A loop methionine sat in the middle of this site on MftB, the mycofactocin biosynthesis chaperone, and the starting minibinder touched both its side chain and its backbone. Tyrosines, an arginine and an acidic loop lay around it. Every structure and change in binding below was computed, and none was checked by experiment.

Target: MPTTVSKPAHIKFRREADGGLVYDHENYGYEDASMYAVSDTVIDVLEFVDGERSRESVEAEFSPAVVETLLQRGVLSDGE

Starting binder: SNAVLIATLKEIRRDALKKGVPISRKIIRDYFKKYSAKEVKQSFEDQIKKYKDDSDDKNYLEFLKLMVFGQ

Computed backbone of the complex, before any changes:
Amino acid sequence: MPTTVSKPAHIKFRREADGGLVYDHENYGYEDASMYAVSDTVIDVLEFVDGERSRESVEAEFSPAVVETLLQRGVLSDGE
Amino acid sequence: SNAVLIATLKEIRRDALKKGVPISRKIIRDYFKKYSAKEVKQSFEDQIKKYKDDSDDKNYLEFLKLMVFGQ
């Protein structure tokens, strides 16, 4: 099976007119809770994943660097 | 008013994107300091009830309300 990537359920996102927001919904109410303003590209990736896709397909549509960055940030997950 | 809430939230996002920083609880609370806490809470509640459960808009507003008023 090819490796898959998904958006973790606790990661929420919202498109705005010029990019969007990403936040960890489980962190609400904590002192260090934050939202992150992100580019349209990040929102496009999250919409494309639609729960789960092969890593290869996401990298082909966008780039390996974008996928790697989002995996490192915990915005995407590969099951690790 | 509800329009003020929405405009304020858009301004917060734009400023954070320009500065390259996360939108922290302190940042959000600083923007809302000039309004009464009662009025801000009511505005969030009024906006939240417009949306269905599990919608992106409702989740967003509930998260923001807790960032402003939570522990």

That methionine was M35 of the target. The 71-residue binder reached the site mainly through helix 1, the loop after it, and helix 4. Each mutant was built on, and compared with, the best design so far, which I call the parent.

## L64A

In our computational screen, L64A was predicted to strengthen binding greatly. L64, on helix 4, had rested against the target's M35, which alanine hardly reached. The binder's M67 meanwhile gained contact with M35 and lost it with the target's A33. Perhaps the leucine had crowded this spot, and trimming it let the helix settle. This mutant became the parent.

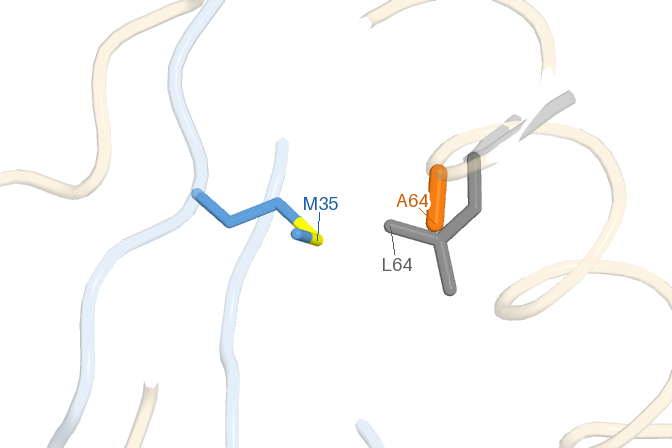
L64A beside the target's M35, with the old side chain in gray, the new one in orange and the target in blue. Throughout, dashed lines are the polar contacts of just the one model drawn; the description keeps to bonds found in a majority of the models.

## L66G

If L66G were made, binding would probably improve. This helix 4 leucine had leaned on the target's Y28. Glycine gave up nearly all of that contact, while the binder's M67 regained the target's A33. Glycine usually costs helix stability, so relief of crowding may have outweighed that cost. The mutation was carried forward.

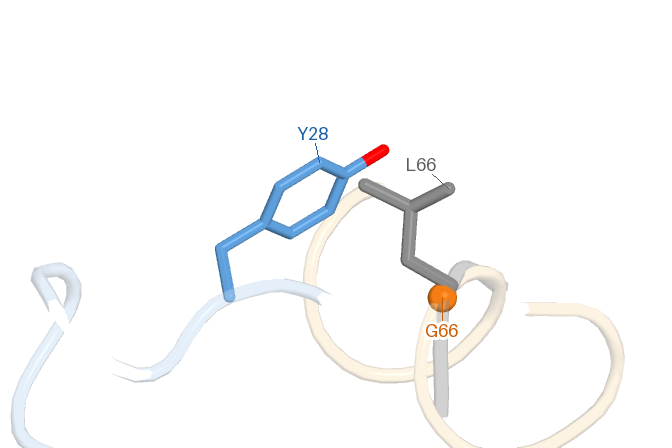
L66G with the target's Y28.

## F63V

All told, the F63V mutant was predicted to bind more weakly. From helix 4, F63 had nestled among the target's Y23, H25, N27, Y28, A33 and M35. Valine reached only Y23, H25 and Y28, probably leaving the pocket underfilled. Polar contacts shifted too, but a new salt bridge from the binder's D56 to the target's K12 did not rescue the mutant. F63 stayed.

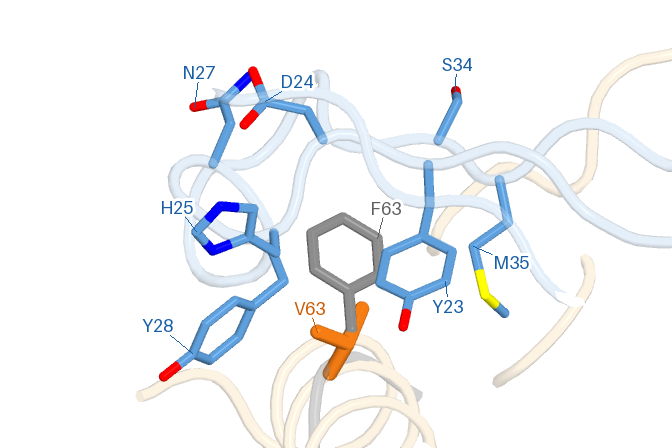
F63V among target residues including Y23, H25, Y28 and M35.

## Q71R

When it came to Q71R, modelled binding stayed about where it was. The binder's terminal glutamine had only grazed the target's G29, whereas arginine lay against Y28 and G29. Extra contact may be worth little at a mobile chain end, and the parent was kept.

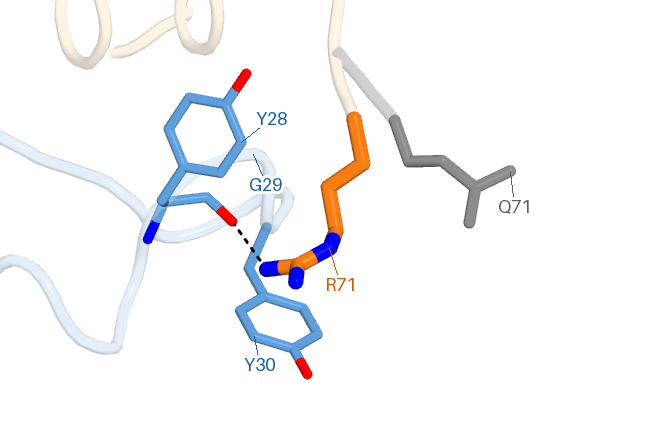
Q71R near the target's Y28, G29 and Y30, with the old binder laid onto the new pose.

## E62D

The screen predicted that E62D would leave binding essentially unchanged. Both acids at this helix 4 position merely brushed the target's Y28, so shortening the side chain while keeping its charge had little to disturb. It was not adopted.

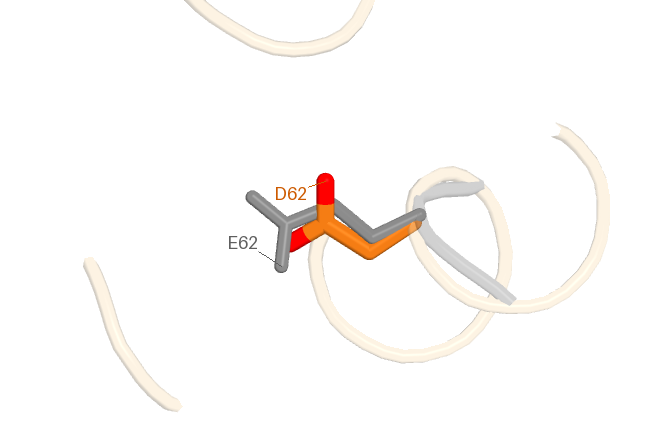
E62D, with no target residue close enough to be drawn.

## Y60G and E62D

If Y60G and E62D were made together, binding would probably be severely compromised. Y60, on helix 4, had lain against the target's R14, L21 and M35, with its backbone hydrogen-bonded to Y23. The mutant could not be placed reliably on the target, so its contacts were unknown. Since E62D alone had been neutral, the likely cause was Y60G, which removed a broad packing surface and may have loosened the helix. Neither mutation was kept.

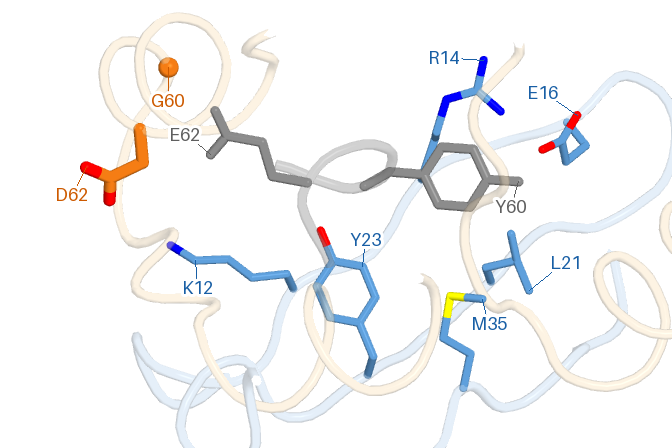
Y60G and E62D laid onto the parent's pose, with target residues including R14, L21, Y23 and M35.

## E62M

Overall, the E62M mutant was expected to bind much like the parent. Methionine removed the charge and offered a hydrophobic chain, yet it only skimmed the target's Y28, as glutamate had. The position seemed too peripheral for this chemistry to matter, and E62 remained.

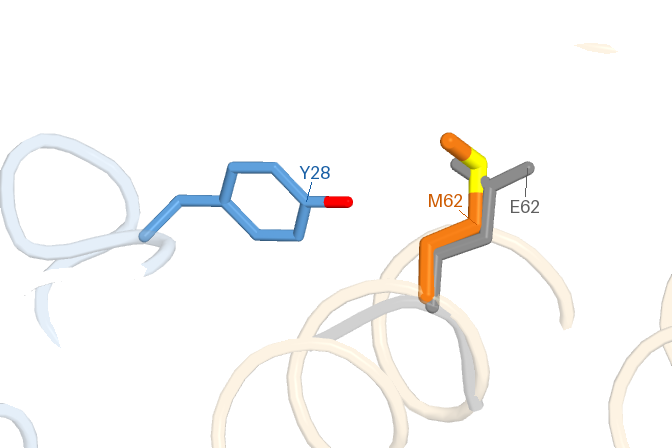
E62M with the target's Y28.

## L17W

As for L17W, predicted binding hardly moved. L17, on helix 1, had covered A37 and V38 on a target strand. Tryptophan kept those contacts and extended to S39. Leucine apparently covered the useful hydrophobic surface already, and it was retained.

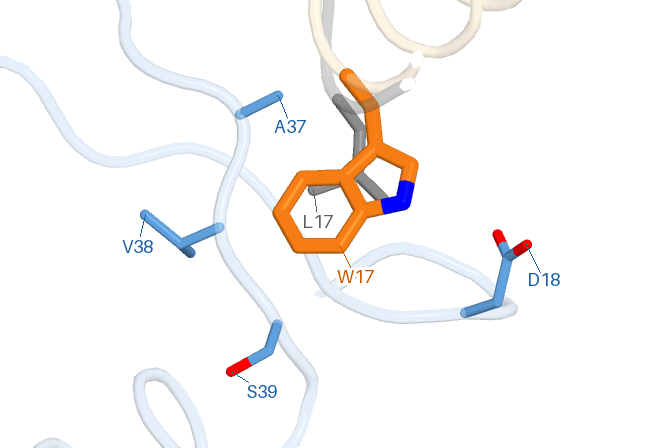
L17W with the target's D18, A37, V38 and S39.

## F63M

In the screen, F63M was predicted to weaken binding. Methionine held on to the target's Y23, H25, Y28 and M35 but lost N27 and A33. Unlike valine it still reached M35, so that contact was evidently not enough. A flexible chain probably fitted this aromatic pocket less well than a flat ring. The parent stood.

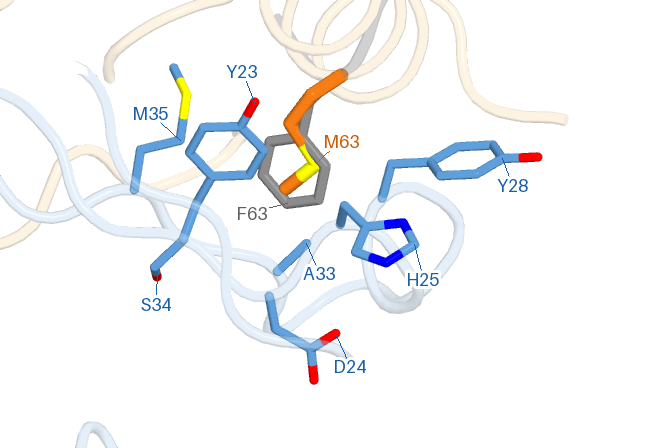
F63M among target residues including Y23, H25, Y28, A33 and M35.

## F63Y

Were F63Y made, binding would probably be about the same. Tyrosine preserved the ring's packing, apart from the target's N27, and added hydrogen bonds to the target backbone at D24 and S34. Those bonds may only have repaid the cost of stripping water from the hydroxyl. The result fitted a preference for an aromatic ring, and the parent kept phenylalanine.

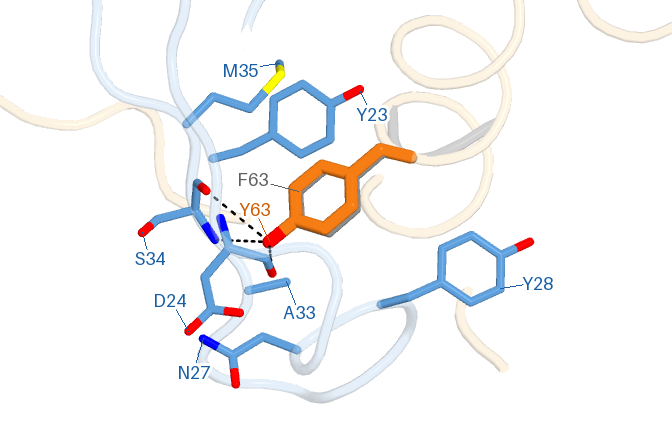
F63Y with target residues including Y23, D24, Y28, S34 and M35.

## I23M and M67E

Taken as a whole, the mutant with I23M and M67E was predicted to bind far more weakly. The binder's loop residue I23 had packed against the target's M35 and shared a backbone hydrogen bond with it, while M67 on helix 4 had covered A33, S34 and M35. No trustworthy arrangement emerged for the mutant. Burying a charge at 67 or losing the branched shape at 23 could each have hurt, but neither mutation was tried alone. Both were dropped.

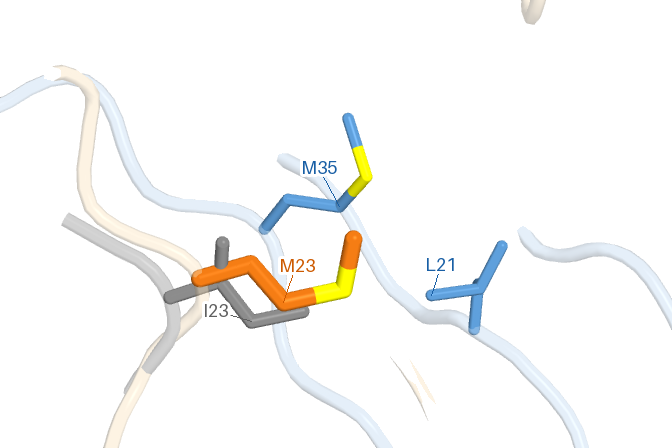
I23M with the target's L21 and M35.

## F63S

With F63S, modelled binding got worse. Serine still touched the target's Y23 and Y28 and made a hydrogen bond to H25, but it lost N27, A33 and M35. The backbone hydrogen bond from the binder's N59 to the target's Y23 also disappeared. A small polar group apparently could not replace the ring's buried surface, and the parent was unchanged.

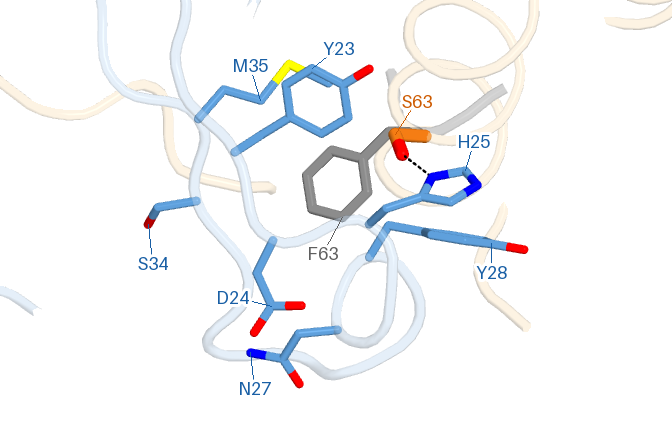
F63S with target residues including Y23, H25, Y28 and M35.

## L61Y

Our screen predicted stronger binding for L61Y. The leucine, on helix 4, had made no consistent contact with the target, and tyrosine only just reached the target's R14. So light a touch did not explain the gain. This mutant became the new parent.

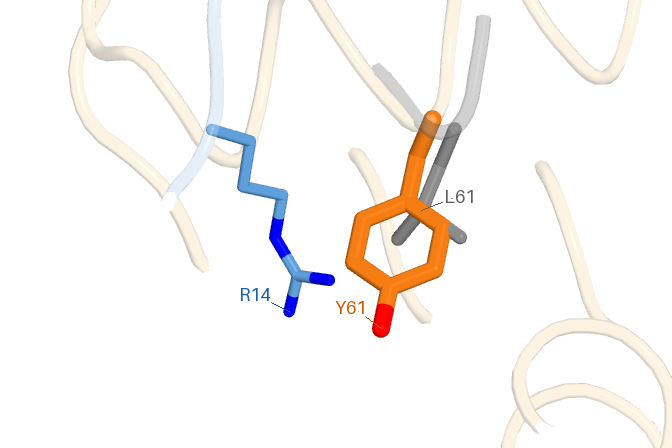
L61Y with the target's R14.

## D56F and G70L

If D56F and G70L were introduced, binding would probably be little affected. On helix 4, D56 had lightly touched the target's F13, R14 and Y23, and phenylalanine grazed only Y23. In the binder's tail, leucine settled against the target's Y28 and G29, where glycine had scarcely made contact. Elsewhere, the binder's R29 gained a salt bridge to the target's E31, and F63 lost the target's N27. These changes may have been minor or may have cancelled out, and neither mutation was carried forward.

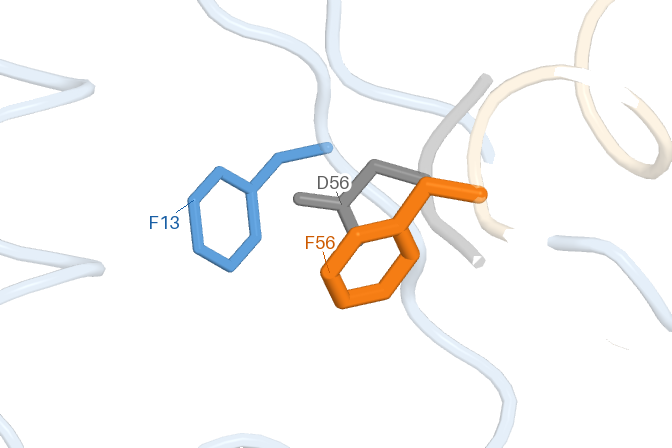
D56F with the target's F13.

## R13F and S24T

All told, the mutant carrying R13F and S24T was predicted to bind more strongly. R13, on helix 1, had stretched across the target's E16, D18, G20, L21 and A37, forming a salt bridge with D18 and a hydrogen bond to its backbone. Phenylalanine gave up those polar bonds, kept the packing and added G19. At loop position 24, serine and threonine alike barely met the target's A33 and S34. The binder's R25 also lost a salt bridge to the target's E31.

A flat ring may suit the exposed backbone of a glycine-rich turn, and solvent-exposed salt bridges often contribute little, but the credit could not be divided between the mutations. Both went into the parent.

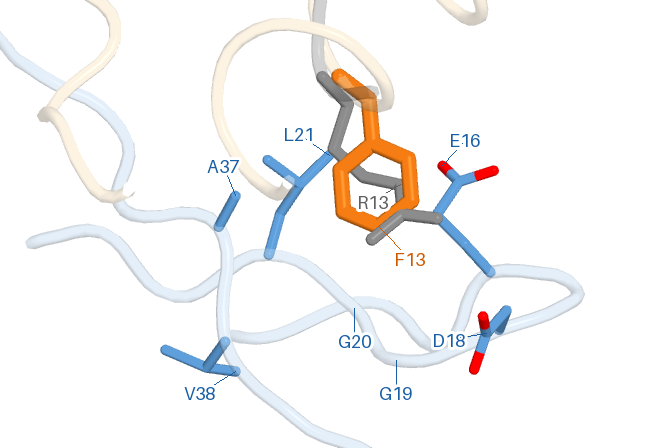
R13F with target residues including E16, D18, G19, G20, L21 and A37.

## I23L

When it came to I23L, predicted binding declined. Leucine kept this loop position's backbone hydrogen bond and packing with the target's M35, and added L21. The binder's R25 gained a hydrogen bond to the target backbone at Y30. On helix 1, however, the binder's F13 lost the target's G19, and L17 lost V38. Moving the side chain's branch point may have nudged that helix out of place. I23 was retained.

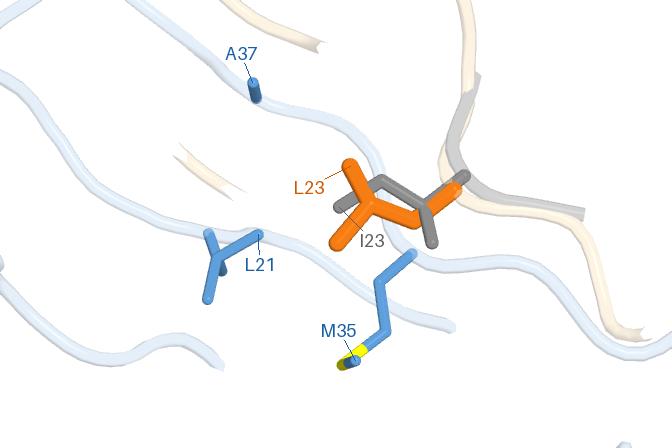
I23L with the target's L21, M35 and A37.

## What the predictions favored

The best design carried R13F, S24T, L61Y, L64A and L66G. It was predicted to bind far better than the start, and its interface was modelled with confidence.

Final binder: SNAVLIATLKEIFRDALKKGVPITRKIIRDYFKKYSAKEVKQSFEDQIKKYKDDSDDKNYYEFAKGMVFGQ

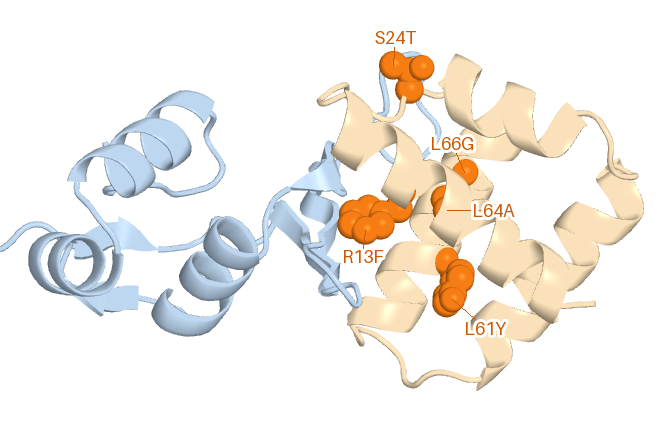
The whole final complex, with the target in pale blue, the binder in pale orange and side chains that differ from the start as orange spheres.

The predictions favored surrounding the target's M35 with the binder's I23, Y60, F63 and M67. Position 63 needed an aromatic ring, either phenylalanine or tyrosine, for the pocket lined by the target's Y23, H25 and Y28. Position 60 did best keeping its tyrosine, and position 23 preferred isoleucine even to leucine. Beside these anchors, small residues at 64 and 66 beat leucine.

On helix 1, leucine sufficed at 17, and phenylalanine at 13 was favored in combination with T24. Tyrosine at 61 helped for unclear reasons. The binder's D57 salt bridge to the target's R14 and its P22 contact with Y36 appeared in both the starting and final designs, but neither position was varied.

The changes to avoid were a nonaromatic residue at 63, glycine at 60, leucine at 23, and I23M together with M67E. Swapping side chains at 62 or adding contacts through the tail brought no predicted benefit.